# Fitting a Minibinder to the Helical Face of a HEPN Domain

How do you grip a surface where oily side chains lie among charged ones? Covering the first can pay, but stripping water from the second is costly unless they find new partners. That was the problem posed by our target, a HEPN domain-containing protein from Sphingomonadaceae.

Here is the target sequence: MSAELARLLYHTGRSHAGAACLLYRAAVEYAADEGIDDPVSQAFNGPNSLSIQYLLGLGLELMLKSAIVAWDGSADAKYLQDQIRHDLVKALNEAEKRGFASQSPHLREIVEVLQKPYFKHWFRYQRPDQFALPGDFDQVVHLLQVLEAELTAKLDAADAEAPKQA

And here is the starting minibinder, 88 residues long: LFPVPDFDGDGDDDDDNDKLVRRLMENQMIQFFMIPDKERKLEVGREFLRYLRELLDRGRFGDDTRRRIVERAEQVEFVIRLLERALQ

In silico complex, binder last:
Amino acid sequence: MSAELARLLYHTGRSHAGAACLLYRAAVEYAADEGIDDPVSQAFNGPNSLSIQYLLGLGLELMLKSAIVAWDGSADAKYLQDQIRHDLVKALNEAEKRGFASQSPHLREIVEVLQKPYFKHWFRYQRPDQFALPGDFDQVVHLLQVLEAELTAKLDAADAEAPKQA
Amino acid sequence: LFPVPDFDGDGDDDDDNDKLVRRLMENQMIQFFMIPDKERKLEVGREFLRYLRELLDRGRFGDDTRRRIVERAEQVEFVIRLLERALQ
Repeated sequence: MSAELARLLYHTGRSHAGAACLLYRAAVEYAADEGIDDPVSQAFNGPNSLSIQYLLGLGLELMLKSAIVAWDGSADAKYLQDQIRHDLVKALNEAEKRGFASQSPHLREIVEVLQKPYFKHWFRYQRPDQFALPGDFDQVVHLLQVLEAELTAKLDAADAEAPKQA
Repeated sequence: LFPVPDFDGDGDDDDDNDKLVRRLMENQMIQFFMIPDKERKLEVGREFLRYLRELLDRGRFGDDTRRRIVERAEQVEFVIRLLERALQ
């Protein structure tokens, strides 16, 4: 079991998710300062929108990989690289198979919305048909809050118990 | 952390209060998420919940904004419960 791998994945994923939130906030504030009528829509369709969505996808990928390792101590970096890669839906499915049952509302919905553009690397390239997240970023922030609480609780319990798996 | 807006309705206007509070809540939810320490996050979460309830009690908002404030309070309360269980 690699509690260290699960913590590394969690902390790295949280860092990217946090960056997505901070960039979203900055994009909205910039649009508001420029007098744009709908600053939130501009943030999702403006120059930073691809980066916000990419960082969110990357944050979720790593946090879901952390769940896989935390709920199955035999999962390792090679397994995550070879079998999961960047497939958000697969990462969620594999975490759930191992017993991860998130109380985050809309987790699967958000993962599915991001799956195609993230897996196809649309966020890495400027494509003409921009993808926009659903208009309520507050749901995304709440999802991240609950995910953080669930993952850190699992990781902390594993440290306190020091379990030996058969 | 949680500035109380001017509830008078004097002065400006109208849907501006709704826009201000929605923007503030969005920023506050992000700031709440960004707190890394569980004990500090719980302390801030309790302050945040009190603030949201005060907005509902004293504020004059449209129905949609009031529903959003209620939803945020429920979300914050849920996170508080998760943190309390984790820190037992």

Every structure and outcome here came from computer prediction, not measurement. In each round, a changed binder was compared with the parent sequence, meaning the best design up to that point.

## Round 1: Met34Asn

For the Met34Asn variant, predicted binding deteriorated sharply. Met34, in the binder's first helix, had rested against target Gly18 and Leu22, with a backbone hydrogen bond to Arg14. The variant could not be placed reliably, but a short, polar asparagine was presumably a poor cover for that nonpolar patch.

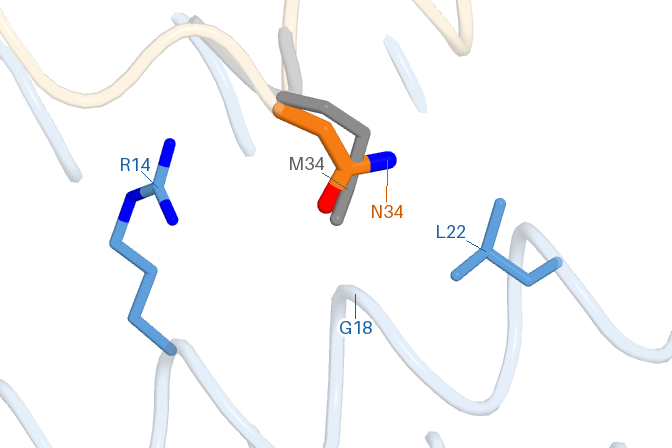
Met34Asn beside target Arg14, Gly18 and Leu22, with the old side chain gray, the new one orange and target residues blue. Each close-up shows one of several predicted models, with close polar atoms joined by dashes; only those that persist from model to model count as bonds in the text.

## Round 2: Glu26Lys

The computed affinity of Glu26Lys came out behind the parent sequence. On paper, you might have liked this first-helix change, which replaced a like-charge encounter with target Asp138 by salt bridges to Asp136 and Asp138. But the hydrogen bond to target Tyr24 disappeared, as did the backbone bond between binder Ile35 and target Arg14. Those losses may have outweighed the gain.

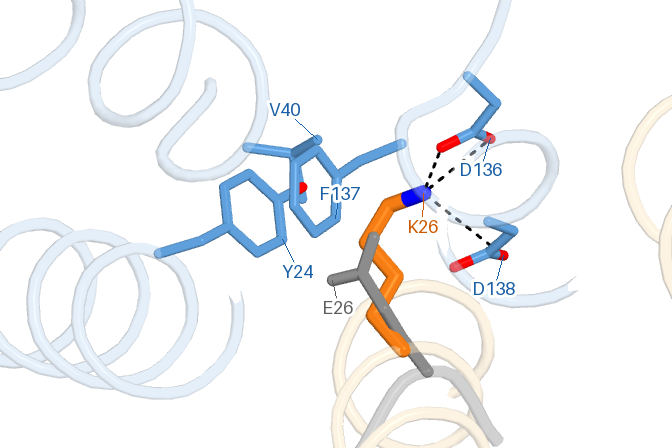
Glu26Lys with target Tyr24, Val40, Asp136 and Asp138.

## Round 3: Lys41Phe/Val79Phe

Against the parent sequence, Lys41Phe/Val79Phe was modelled as far weaker. In the binder's second helix, Lys41 had hydrogen-bonded to target Gln145 and paired with Glu148; in its third, Val79 had only grazed target His142 and Gln145. No trustworthy complex emerged. Lost polar contacts or crowding could have been responsible, and neither change was tested alone.

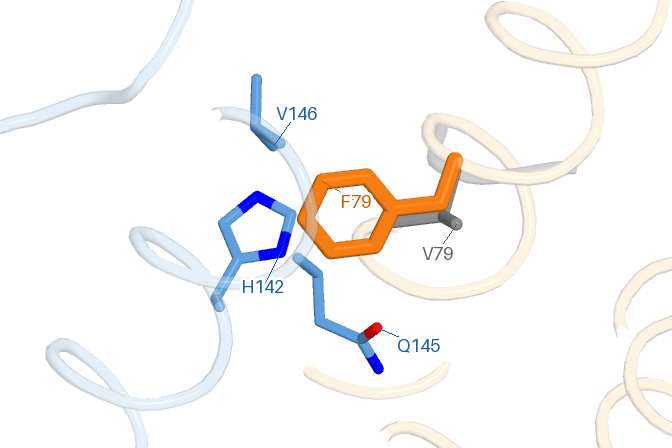
Val79Phe, laid onto the earlier design's pose, with target His142, Gln145 and Val146.

## Round 4: Ile30Gly/Arg72Leu

With Ile30Gly/Arg72Leu, binding was expected to fall steeply. The binder's first-helix Ile30 had pressed on target Cys21, whereas glycine merely brushed Val141. In the third helix, leucine gave up Arg72's packing and salt bridge with target Asp138, although binder Arg68 took over the bridge. Either change could have hurt, and glycine also tends to loosen helices.

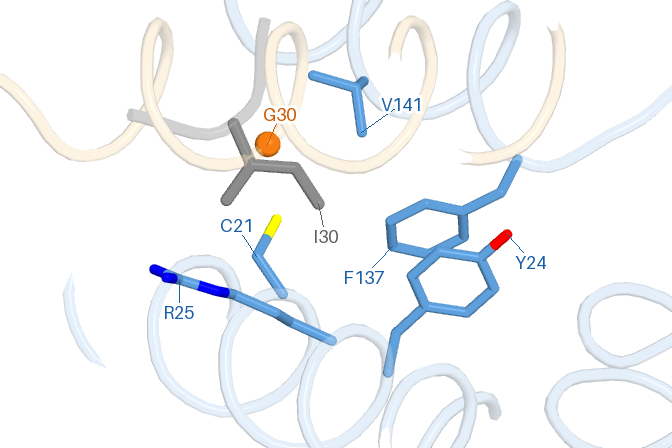
Ile30Gly with target Cys21, Tyr24, Phe137 and Val141.

## Round 5: Arg68Met

Given Arg68Met, the binder was predicted to bind worse. This third-helix arginine had only just reached target Asp136, and methionine found no lasting partner. Binder Arg23 also slipped off target Val28. Such small shifts explained little, though a positive charge near an acidic loop may have helped at a distance.

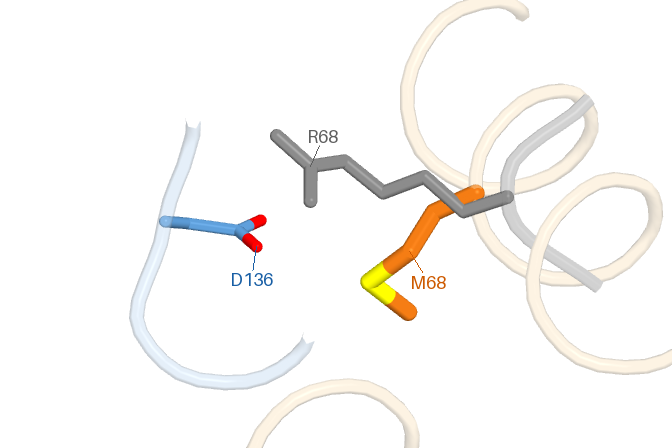
Arg68Met with target Asp136.

## Round 6: Phe32Tyr

For Phe32Tyr, predicted binding stayed about the same. Either ring, projecting from the first helix, lay against target Gln145, and the added hydroxyl made no new contact. The starting design remained the parent sequence.

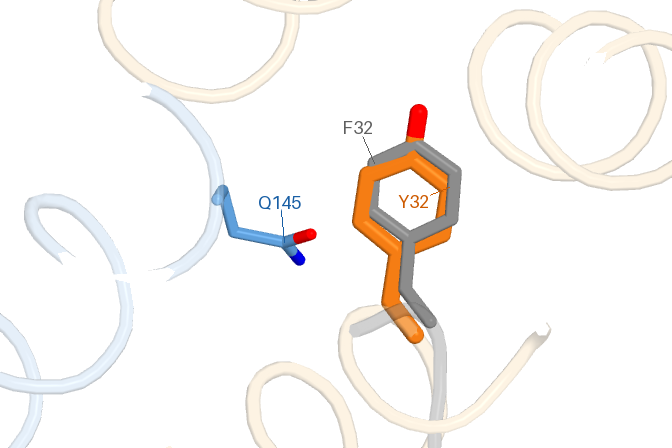
Phe32Tyr with target Gln145.

## Round 7: Pro36Glu

The computed affinity of Pro36Glu came out ahead. In the loop after the binder's first helix, proline had scarcely met target Arg14. Glutamate lay along that arginine and formed a salt bridge, and binder Phe33 gained packing there too. Giving the positive charge a partner plausibly explained the improvement, and the change was carried forward.

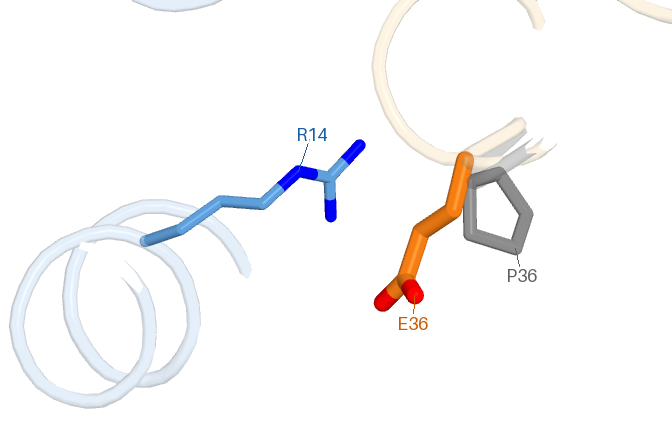
Pro36Glu with target Arg14.

## Round 8: Gln75Asn/Arg85Asp

Beside the new parent sequence, Gln75Asn/Arg85Asp was modelled as weaker. Third-helix Asn75 kept glutamine's contact with target His142 and even added a hydrogen bond, while binder position 85 had no persistent contact before or after. The contacts did not explain this loss.

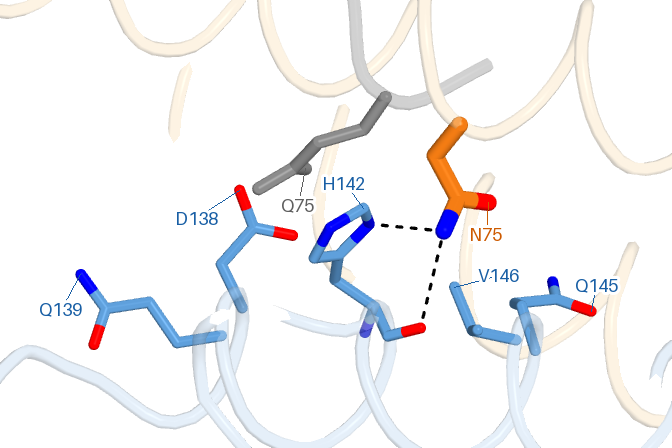
Gln75Asn with target Asp138, Gln139 and His142.

## Round 9: Ile30Ala/Phe32Tyr

With Ile30Ala/Phe32Tyr, binding was expected to decrease greatly. Binder Ile30 had spanned target Cys21 and Tyr24, but alanine reached only Cys21. Tyrosine preserved the contact with target Gln145 and had been neutral earlier, so suspicion fell on the shrunken side chain.

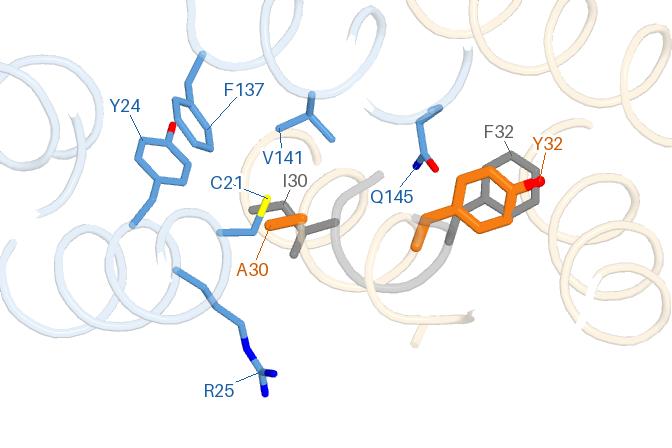
Ile30Ala/Phe32Tyr with target Cys21, Tyr24 and Gln145.

## Round 10: Phe33Ile

Given Phe33Ile, the binder was predicted to bind much worse. From the first helix, Phe33 had nestled among target Arg14, Cys21, Leu144 and Gln145, with a backbone hydrogen bond to Arg14. The variant found no convincing binding position. Being hydrophobic was apparently insufficient: a smaller, branched side chain probably could not span that space.

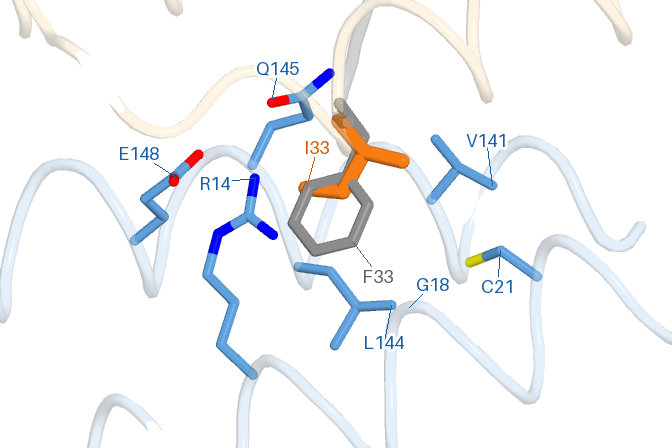
Phe33Ile with target Arg14, Cys21, Leu144 and Gln145.

## Round 11: Lys38His

For Lys38His, predicted binding deteriorated. The second-helix lysine had offered a hydrogen bond to target Thr152 and a salt bridge to Asp156. Histidine, shorter and usually neutral, simply leaned on Thr152, and binder Lys41 lost its hydrogen bond to target Gln145. Reach and charge both seemed useful here.

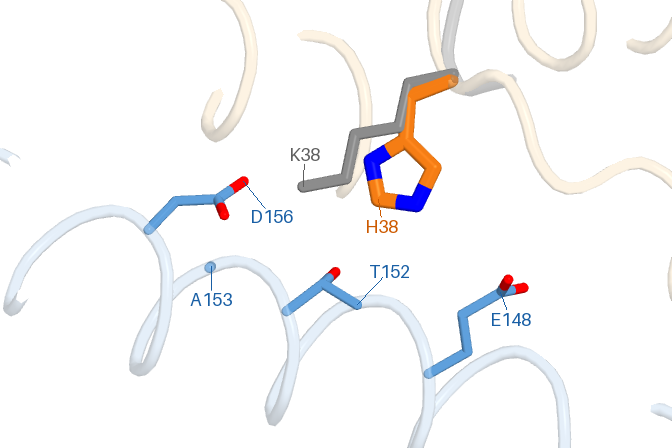
Lys38His with target Thr152 and Asp156.

## Round 12: Ile30Ala

The computed affinity of Ile30Ala alone came out far behind. Alanine touched target Arg25 in place of Cys21 and Tyr24, and a new salt bridge from binder Lys19 to target Asp37 did not rescue it. This supported our suspicion from round 9: trimming the isoleucine was enough, probably because it left nonpolar space unfilled.

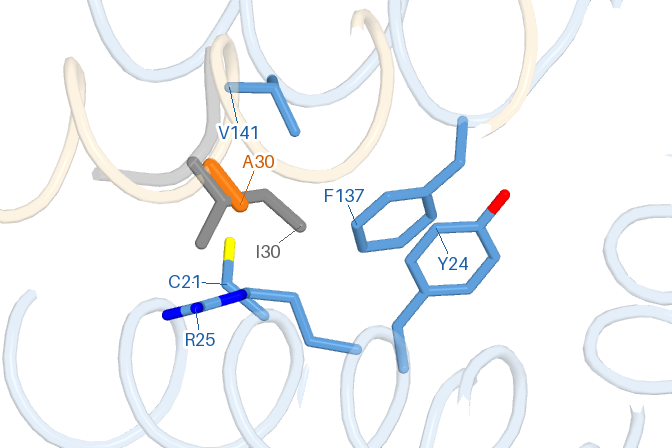
Ile30Ala with target Cys21, Tyr24 and Arg25.

## Round 13: Phe78His

Against the parent sequence, Phe78His was modelled as stronger. The third-helix phenylalanine had lain on target Gln103 and Val146. Histidine kept Gln103 and traded Val146 for packing and a hydrogen bond with target His142. Binder Met29 and Phe33 also gained contacts, with target Asp138 and Val141 respectively. A polar ring seemed to suit these polar neighbours, and it joined Glu36 in the parent sequence.

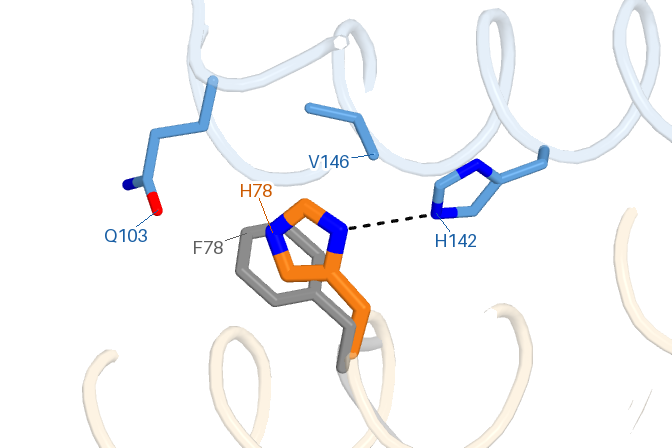
Phe78His with target Gln103, His142 and Val146.

## Round 14: Arg23Ala/Phe33Trp

With Arg23Ala/Phe33Trp, binding was expected to drop sharply. Alanine removed a first-helix salt bridge to target Glu29. Tryptophan added contacts with target Ala17 and Gly18, but binder Met34 lost target Leu22. The larger ring may have wedged the surfaces apart, though we could not separate that from the missing bridge.

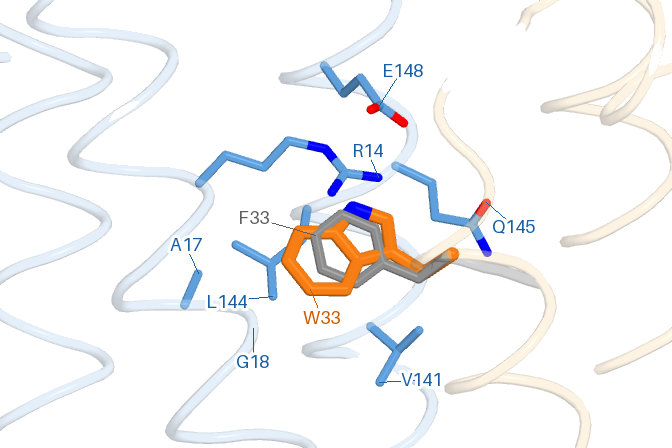
Phe33Trp with target Arg14, Ala17, Gly18 and Leu144.

## Round 15: Gln75His

Given Gln75His, the binder was predicted to bind worse. Histidine still met target His142, but binder Arg23, Met29 and Phe33 lost their respective contacts with target Glu29, Asp138 and Val141. Perhaps the rigid ring altered how the whole binder sat.

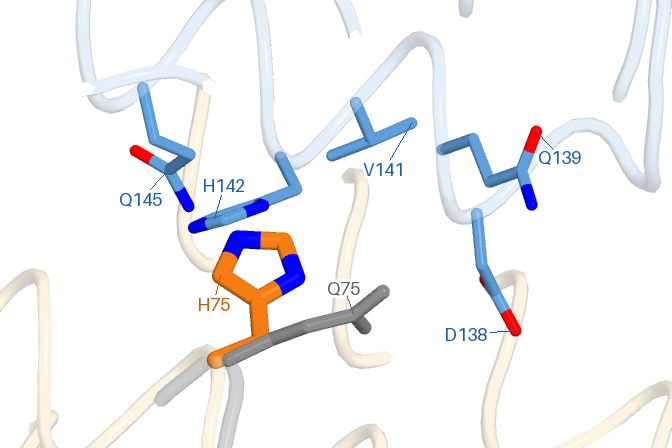
Gln75His with target Asp138, Val141 and His142.

## Round 16: Phe32Trp/Arg72Met

For Phe32Trp/Arg72Met, predicted binding improved. Yet tryptophan only skimmed target Gln145, and methionine, while still against target Asp138, surrendered arginine's salt bridges to Asp136 and Asp138. Binder Arg68 settled onto target Asp136, and binder Phe33 left target Cys21. These contacts offered no clear explanation, and neither change could claim the credit alone. Both were carried forward.

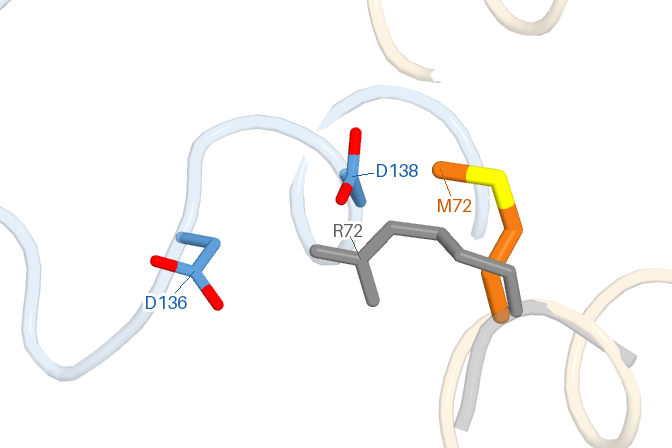
Arg72Met with target Asp136 and Asp138.

## Round 17: Arg85Asp

The computed affinity of Arg85Asp came out about even, so the parent sequence stood. Late in the third helix, arginine had hardly reached target Gln103, and aspartate made no stable contact. This tolerance suggested that Gln75Asn had caused the loss in round 8, although the parent sequence then was different.

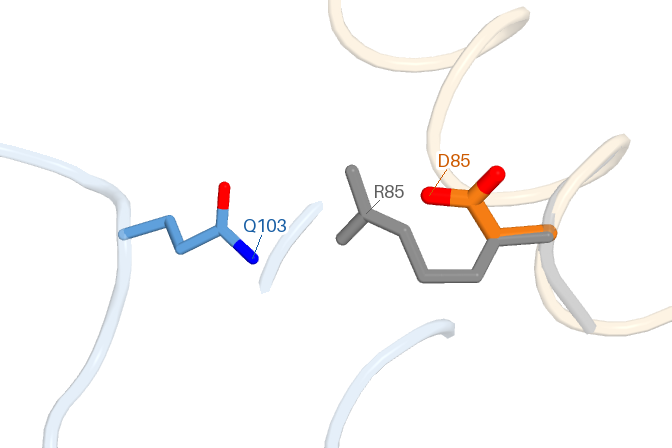
Arg85Asp with target Gln103.

## Round 18: Ile30Arg

Beside the parent sequence, Ile30Arg was modelled as far weaker. Arginine retained target Cys21 and Tyr24 but exchanged Phe137 for Arg25, while binder Arg23 and Asn27 lost their polar links to target Glu29. Bulk alone did not suffice, probably because it brought a positive charge into a nonpolar patch beside another arginine.

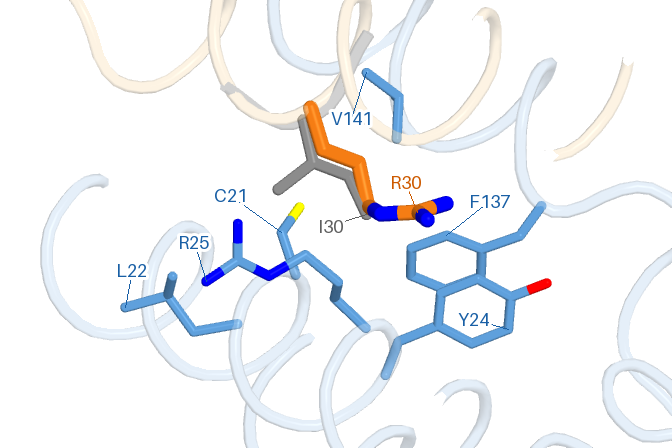
Ile30Arg with target Cys21, Tyr24, Arg25 and Phe137.

## What the target asked of a binder

The best design carried Phe32Trp/Pro36Glu/Arg72Met/Phe78His and was predicted to bind far better than the start.

Here is its sequence: LFPVPDFDGDGDDDDDNDKLVRRLMENQMIQWFMIEDKERKLEVGREFLRYLRELLDRGRFGDDTRRRIVEMAEQVEHVIRLLERALQ

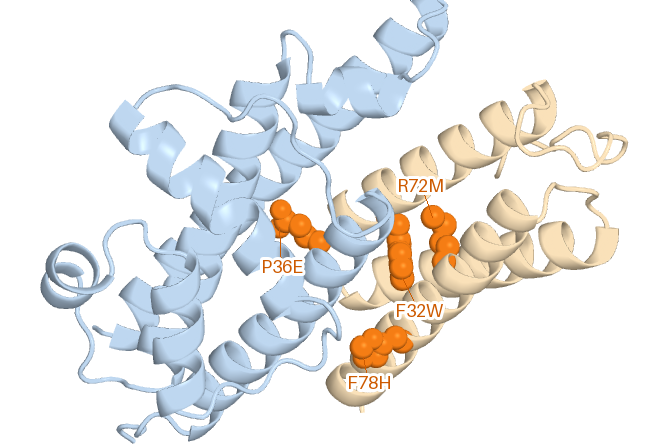
The final complex, with the target pale blue, the binder pale orange and side chains that differ from the start as orange spheres.

So what should you take away? The predictions favored a hydrophobic centre on the binder's first helix: Ile30 against target Cys21, Tyr24 and Phe137; Phe33 among target Arg14, Leu144 and Gln145; and Met34 over target Gly18 and Leu22.

Around that centre, they favored matched polar partners: binder Glu36 for target Arg14, binder Lys38 for target Thr152 and Asp156, and binder His78 for target His142. Binder Glu26, Arg68 and Gln75 each outperformed the replacements tried. Position 32 accommodated different aromatic rings, with tryptophan tested only alongside Met72, and position 85 tolerated charge reversal.

Above all, the predictions argued against making the central side chains smaller, polar or charged. They also cautioned against trusting a new salt bridge or hydrogen bond without asking what the rest of the interface gave up for it.